Q: Which surface of the target does the binder cover? The target is a lipocalin-like domain-containing protein from Flavobacteriaceae, and the binder is a 76-residue minibinder.

Target: MKVWYCVFTVCLLLGCGSRVDPGALPQLNGYWEIEKVVFPDGSNKTYEVNTSIDFIEIKGQQGFRKKMQPQFDGTFNTSDDAEQFTVISVKNRLIMRYSNADNHWEETLVEITTDHFQVLSEDGVTYHYKRYEPLEMN

Starting binder: SNKLIKYTELKELARILMYGKKLGLVSPKDEKEFNDLGNQALELLSIDRPFTEEEEEEFDEIMDEMIAILIKIFNQ

Predicted complex (target, then binder):
Amino acid sequence: MKVWYCVFTVCLLLGCGSRVDPGALPQLNGYWEIEKVVFPDGSNKTYEVNTSIDFIEIKGQQGFRKKMQPQFDGTFNTSDDAEQFTVISVKNRLIMRYSNADNHWEETLVEITTDHFQVLSEDGVTYHYKRYEPLEMN
Amino acid sequence: SNKLIKYTELKELARILMYGKKLGLVSPKDEKEFNDLGNQALELLSIDRPFTEEEEEEFDEIMDEMIAILIKIFNQ
């Protein structure tokens, strides 16, 4: 009991930092849906049902992000091009640098956990994602 | 919130179909028809605004059709 309390307390204290550990990057792999967007003025928009989701694959610091449409039978419709990204470290922050044919943009990784991640855009908008659960049963 | 409830209801119908499949009660024809209706329901839910009255009725009709398939499957 005492040892368990000490382990629990230590884990809680270690988890309250504001910096994302690069060792957490592999947790970005998988399927994600938008949960909430927080605007610079403090207002927000929440999302409950998403029929378009994001798939992320990352190996080391290189990855891609792709829109997908889950189907009722558990498959995915995927006809969109992928957006490539590189994760870089700038002033102790992890930045996702995206590019496509004509555009570049960046998002700061604010949080990565097993079930959620957050990014801050250059214009001060915070995007909250939750891990997507497929429609399949069992 | 309203669309979340509808989405949850769709997931429950899918679970019931899967239970019927485990019992060997679901024909490939019935499964295809059910899944086609489910995808139509998902297409409605993809609309980025509240449903119109017509869209509410369309969704309800799709749900009724899916339920009718389940009733047929479990009453055979």
């Amino acid at each position: 009991m005492k040892v368990w309390y000490c382990v629990f307390t230590v884990c809680l204290l270690l988890g309250c930092g504001s910096r994302v550990d690069p060792g957490a990057l592999p947790q970005l792999n998988g399927y994600w849906e938008i949960e909430k967007v927080v605007f610079p003025d403090g207002s927000n928009k929440t999302y409950e049902v998403n029929t378009s989701i994001d798939f992320i694959e990352i190996k080391g610091q290189q990855g891609f992000r792709k829109k997908m449409q889950p189907q009722f039978d558990g498959t995915f419709n995927t006809s969109d091009d992928a957006e490539q990204f590189t994760v870089i470290s700038v002033k102790n922050r992890l930045i996702m640098r995206y590019s496509n044919a004509d555009n570049h943009w960046e998002e700061t990784l604010v949080e990565i956990t097993t079930d959620h991640f957050q990014v801050l855009s250059e214009d001060g908008v915070t995007y909250h994602y939750k891990r997507y659960e497929p429609l399949e049963m069992n | 919130s309203n669309k979340l409830i509808k989405y949850t209801e769709l997931k429950e119908l899918a679970r019931i179909l899967m239970y019927g499949k485990k019992l060997g009660l679901v024909s490939p024809k019935d499964e295809k028809e059910f899944n086609d209706l489910g995808n139509q329901a998902l297409e409605l839910l993809s609309i980025d605004r509240p449903f119109t009255e017509e869209e509410e009725e369309e969704f309800d009709e799709i749900m009724d059709e899916m339920i009718a398939i389940l009733i047929k499957i479990f009453n055979q």

A: It covers strand and loop residues around the target's E48, V49, T51, Q71 and F72, plus L135 and M137 near the chain's end. Every structure and outcome here is a computed prediction, not a laboratory measurement. Each variant is built on and compared with the template, the best binder so far.

Q: Is L42I+L45Y enhancing, neutral or detrimental for predicted affinity?

A: Detrimental. In the template's second helix, L42 rests against target Q71, F72 and L135, and L45 against target V49. The variant cannot be placed reliably, and this pairing alone cannot show which change is responsible.

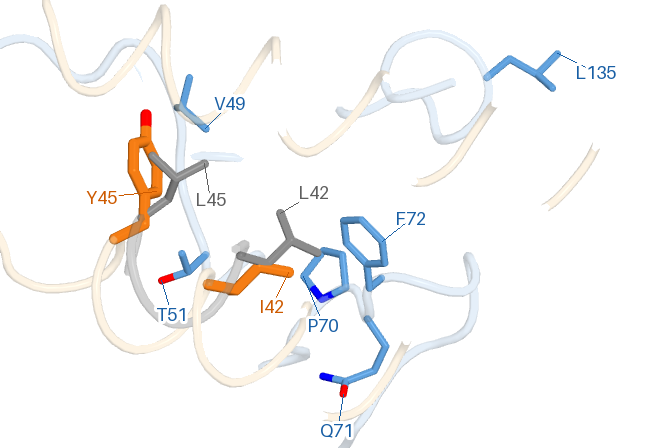
L42I+L45Y near target V49, Q71, F72 and L135, with old side chains gray, new ones orange and target residues blue. Each close-up shows one of several predicted models, with close polar atoms joined by dashes; the text goes by what most predictions agree on, which may be fewer bonds.

Q: Would you rate L10F as positive, negative or null?

A: Negative, by prediction. L10, in the binder's first helix, touches target F72. The new arrangement is uncertain, but a rigid ring may fit poorly where leucine sits.

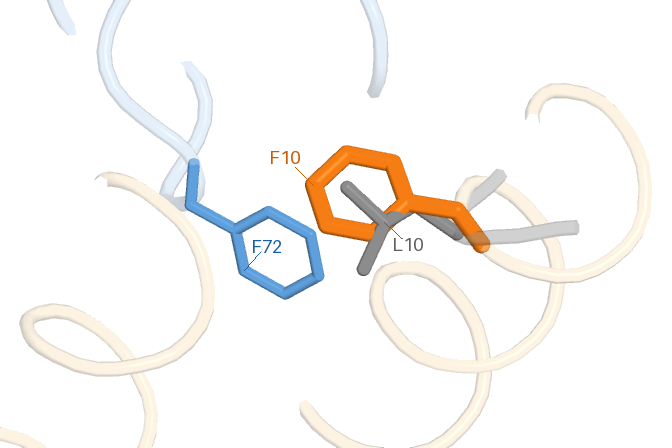
L10F beside target F72.

Q: True or false: with Y7F, the binder no longer binds as well as the template.

A: False; it is predicted to bind about as well. Without its hydroxyl, this first-helix ring keeps target V49 but loses L135, and binder N39 stops packing against target F72. Those contacts seem dispensable.

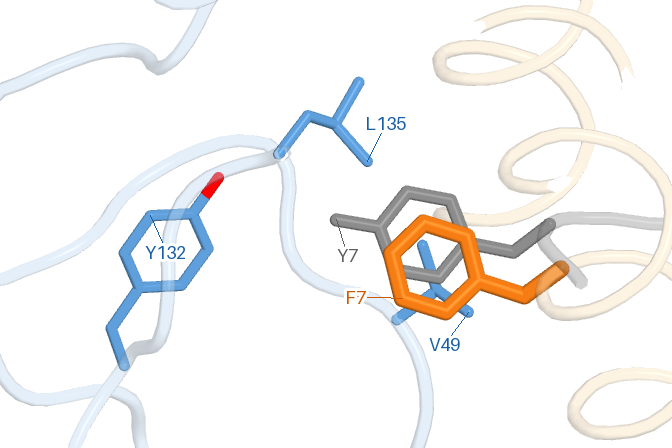
Y7F with target V49, Y132 and L135.

Q: What consequence does L4S have for binding?

A: Essentially none is predicted. Binder L4 leans on target E48 from the start of the first helix. Serine's placement is unresolved, but leucine's bulk apparently adds little here.

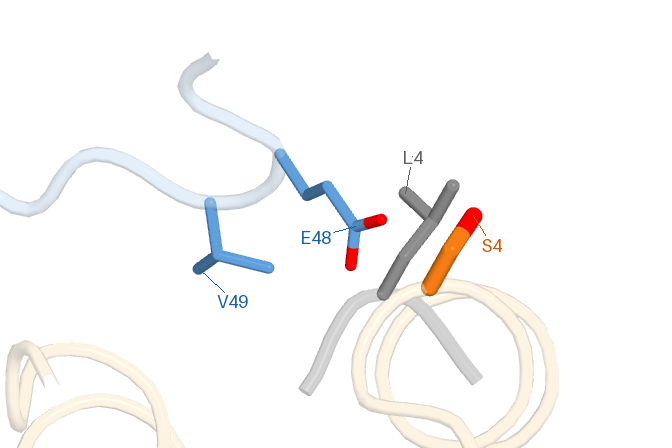
L4S near target E48 and V49.

Q: Does L10V+A14G+S46M bind less well than the template?

A: Yes, as modelled. Binder L10 and A14 meet target F72, A14 also reaches target M137, and binder S46 meets target T51. Glycine could loosen the helix or methionine crowd the interface, but no dependable structure settles it.

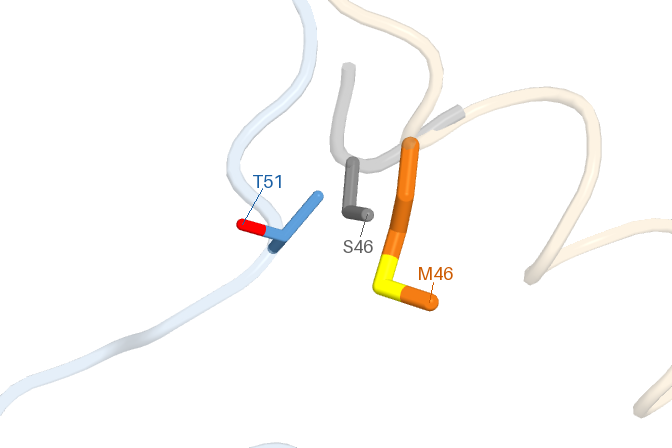
S46M beside target T51.

Q: How would you classify L10P?

A: Detrimental to predicted affinity. Its contacts are unknown, but proline removes the leucine lying against target F72 and, lacking a backbone amide hydrogen, probably disturbs the helix.

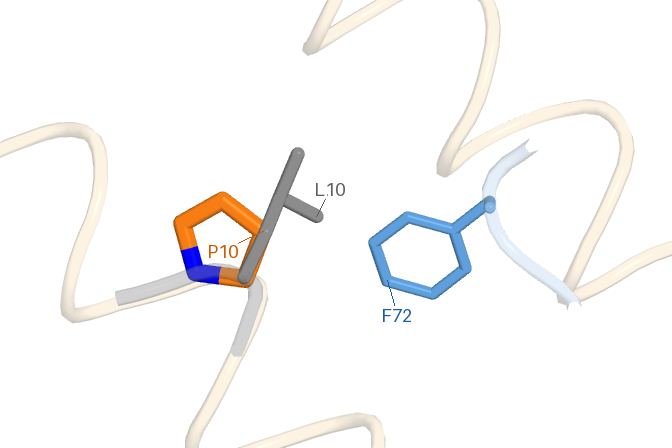
L10P beside target F72.

Q: How does Y7M rate?

A: Null, most likely, going by the prediction. Methionine retains target V49 and lets go of L135, suggesting that this position needs no aromatic ring.

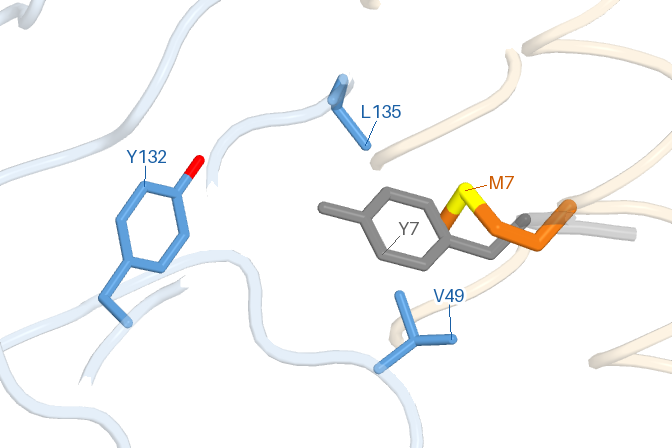
Y7M with target V49, Y132 and L135.

Q: True or false: S1P+S46N binds less well than the template.

A: True, weaker binding is expected. The template's S1 makes a backbone hydrogen bond to target E48, and its S46 contacts target T51. Either could be disrupted, though the variant's geometry is unclear.

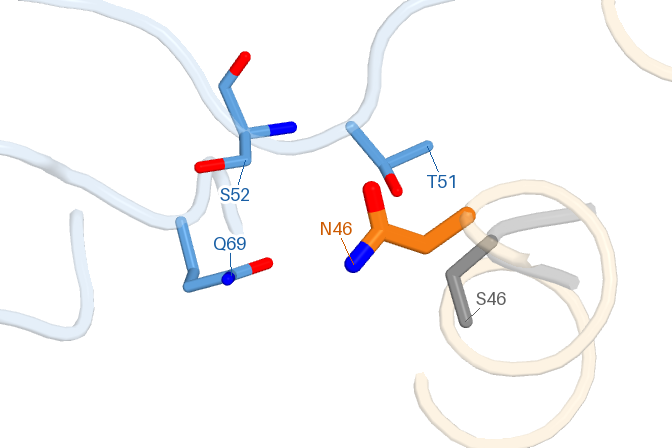
S46N near target T51, S52 and Q69.

Q: What does L10I+L45A do to binding?

A: Predicted binding weakens. The two leucines cover target F72 and V49, respectively. Isoleucine branches differently and alanine is shorter, so either might spoil the packing, but the new contacts are uncertain.

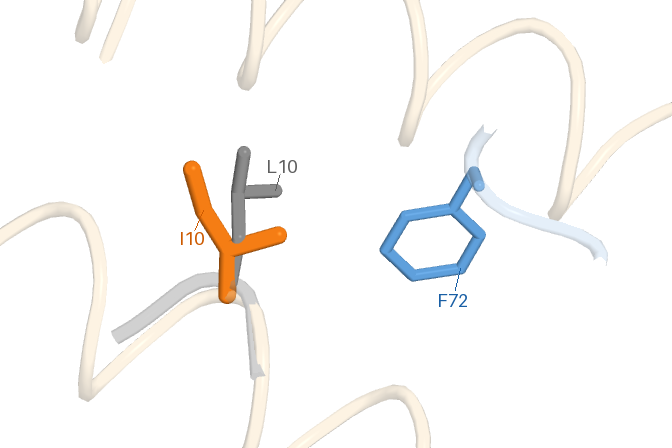
L10I beside target F72.

Q: Does Y7I+N39M bind less well?

A: No, about as well in the prediction. Binder Y7 contacts target V49 and L135, while binder N39 hydrogen-bonds to the target's F72 backbone. Methionine's side chain cannot donate that bond, and without a reliable structure the tolerance goes unexplained.

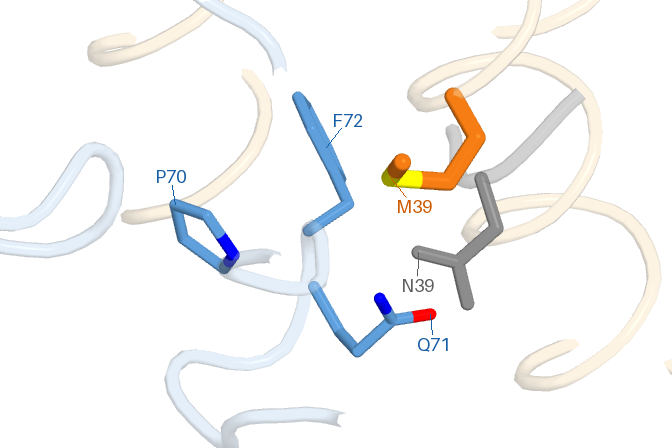
N39M with target P70, Q71 and F72.

Q: Is K11F enhancing, neutral or detrimental?

A: Detrimental, as computed. K11, on the binder's first helix, lies against target L135. A flexible lysine may suit that spot better than a ring, whose position remains undetermined.

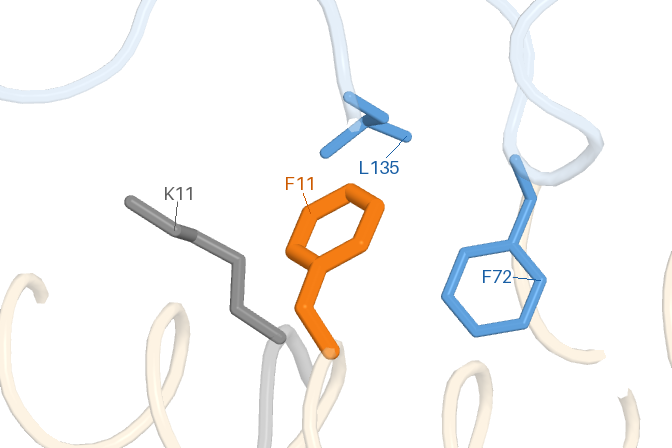
K11F near target F72 and L135.

Q: Positive, negative or null for Y7V+L10V+G38M?

A: Negative is the prediction. Valines shorten the side chains facing target V49, L135 and F72, while methionine adds bulk where binder G38 only grazes that phenylalanine. With no trustworthy placement, these effects cannot be separated.

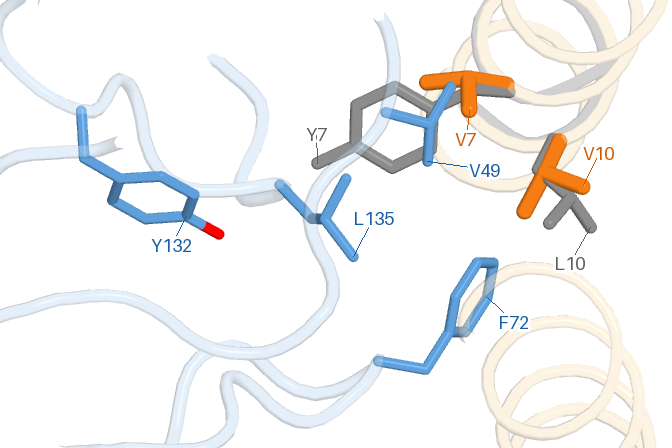
Y7V+L10V laid onto the earlier design's pose, with target V49, F72 and L135.

Q: True or false: K3E+Y7N+M66R falls short of the template.

A: True, it is predicted to bind less well. In the template, K3 brushes target V49, Y7 contacts target V49 and L135, and third-helix M66 meets target F72. Burying arginine's charge could be costly, though neither the new structure nor the culprit is established.

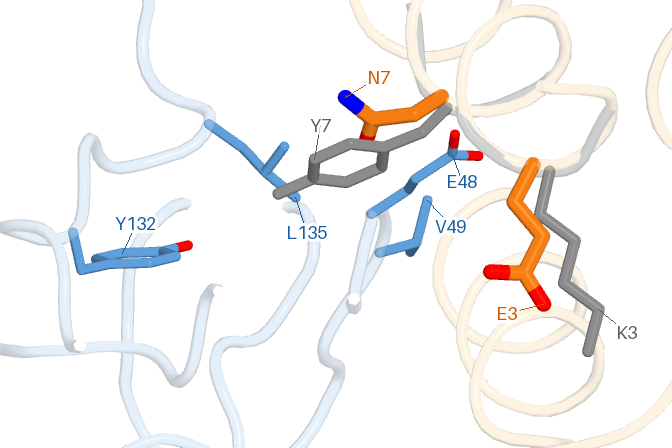
K3E+Y7N laid onto the earlier design's pose, with target E48, V49 and L135.

Q: What consequence does L42I have alone?

A: Predicted binding becomes stronger, and this variant becomes the template. Where leucine presses on target Q71, F72 and L135, isoleucine only skims V49, T51 and F72. Binder A14 and S46 also lose their packing on target M137 and T51, so contacts do not explain the gain. It does suggest that L45Y is the liability in L42I+L45Y.

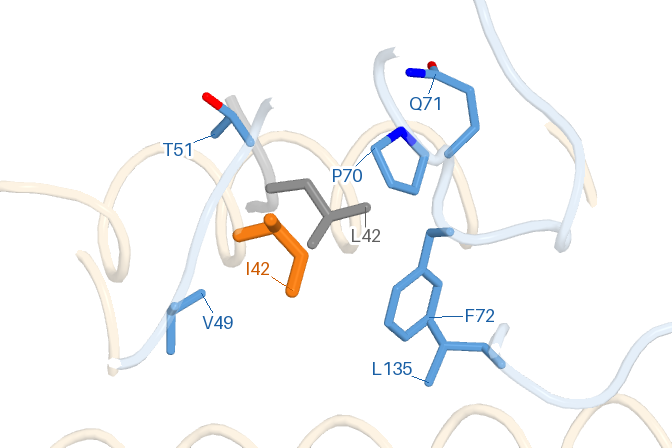
L42I among target V49, T51, Q71, F72 and L135.

Q: Does F34M bind less well than this template?

A: No, it is predicted to bind better, and it is kept. Both side chains reach target F72 from the second helix, but binder I42 now settles against target Q71 and F72, and binder S46 regains target T51. Binder L4, N35 and L45 lose contacts. Flexible methionine may let the helix seat more comfortably.

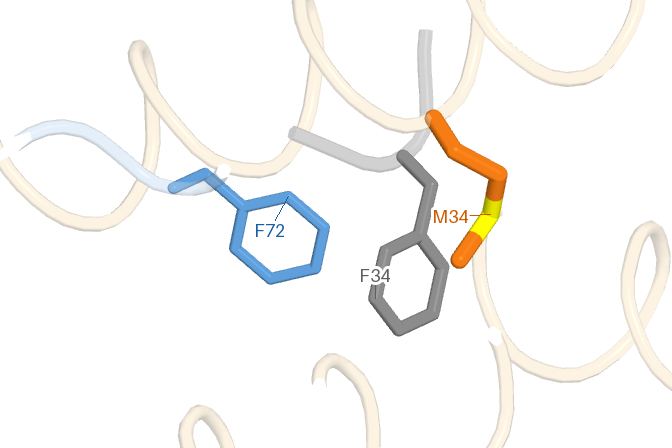
F34M beside target F72.

Q: How would you classify S46N+D48Y+M66W?

A: Strongly detrimental to predicted affinity. Tyrosine removes the charge behind the salt bridge from binder loop residue D48 to target K45. The other changes enlarge side chains facing target T51 and F72. Any could contribute, and no reliable arrangement emerges.

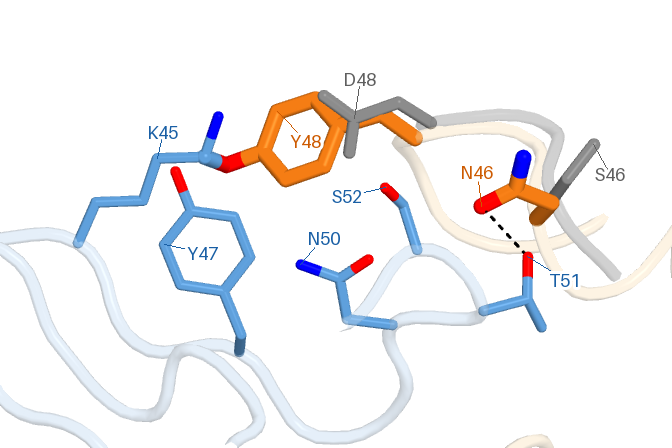
S46N+D48Y near target K45, Y47 and T51.

Q: How does K3R+M18Y rate?

A: Positive, by prediction, and both first-helix changes join the template. Where lysine hardly reaches target V49, arginine packs against it and hydrogen-bonds to its backbone. Tyrosine keeps methionine's contact with target N138 and adds a hydrogen bond. Either or both may help.

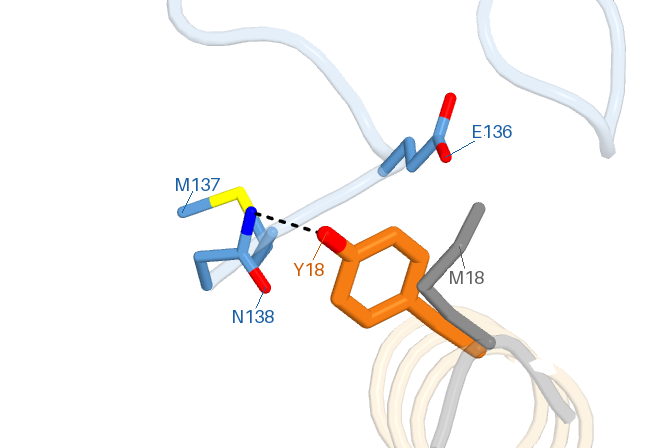
M18Y with target E136, M137 and N138.

Q: True or false: with I5V+A14N+E31K, the binder no longer binds as well.

A: False; it is expected to bind better, and all three carry forward. Alanine touches target F72, whereas asparagine hydrogen-bonds to the target backbone at F72 and E136 and packs against both and L135. Binder K31 bonds to the target's N138 backbone, where glutamate has no steady contact. Position 5 makes no lasting contact either way. Binder L17, Y18 and K21 also gain contacts with the target's tail, so securing it may explain the joint benefit.

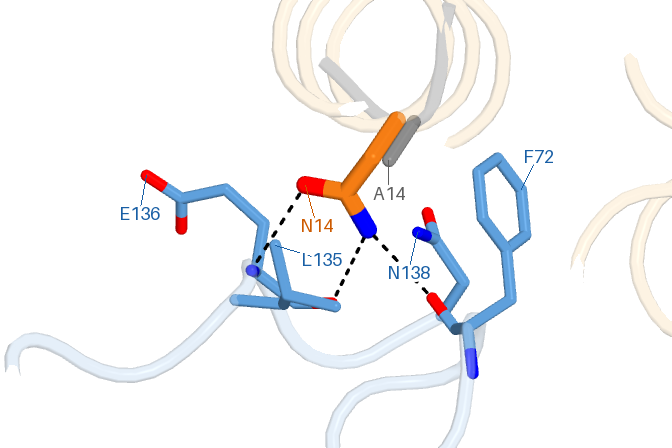
A14N among target F72, L135, E136 and N138.

Q: What does L4I+E43Q+S46A do to binding?

A: Predicted binding becomes much weaker. Binder I4 keeps target E48 but loses V49. Alanine only brushes target T51, where serine packs, and the new glutamine adds just a faint touch there. Despite some gains elsewhere, binder R3 and N14 lose their hydrogen bonds to the target backbone at V49 and E136, which may contribute to the drop.

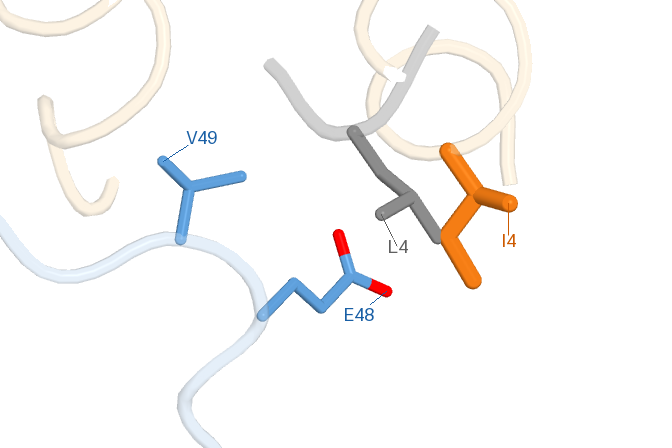
L4I near target E48 and V49.

Q: Which design is best overall?

A: The one carrying K3R+I5V+A14N+M18Y+E31K+F34M+L42I. It is predicted to bind far better than the start, with a confidently modelled interface.

Final binder: SNRLVKYTELKELNRILYYGKKLGLVSPKDKKEMNDLGNQAIELLSIDRPFTEEEEEEFDEIMDEMIAILIKIFNQ

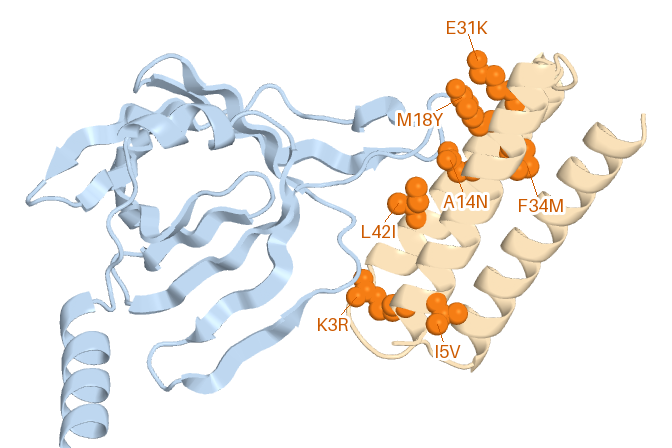
The final complex, with the target pale blue, the binder pale orange and side chains that differ from the start as orange spheres.

Q: What does this target want from a binder?

A: The predictions favor aliphatic side chains around target F72, supplied by binder L10, M34, I42 and M66. Around that core they favor hydrogen-bond donors that reach the target's backbone and tail, as binder R3, N14, Y18 and K31 do, although these arrive in groups. Binder position 7 accepts several hydrophobic residues.

They disfavor phenylalanine or proline at binder position 10, phenylalanine at 11 and probably tyrosine at 45. Keeping the small binder S46 against target T51 and the acidic binder D48 opposite target K45 also looks prudent: every variant replacing either is predicted to bind less well, though always alongside other changes.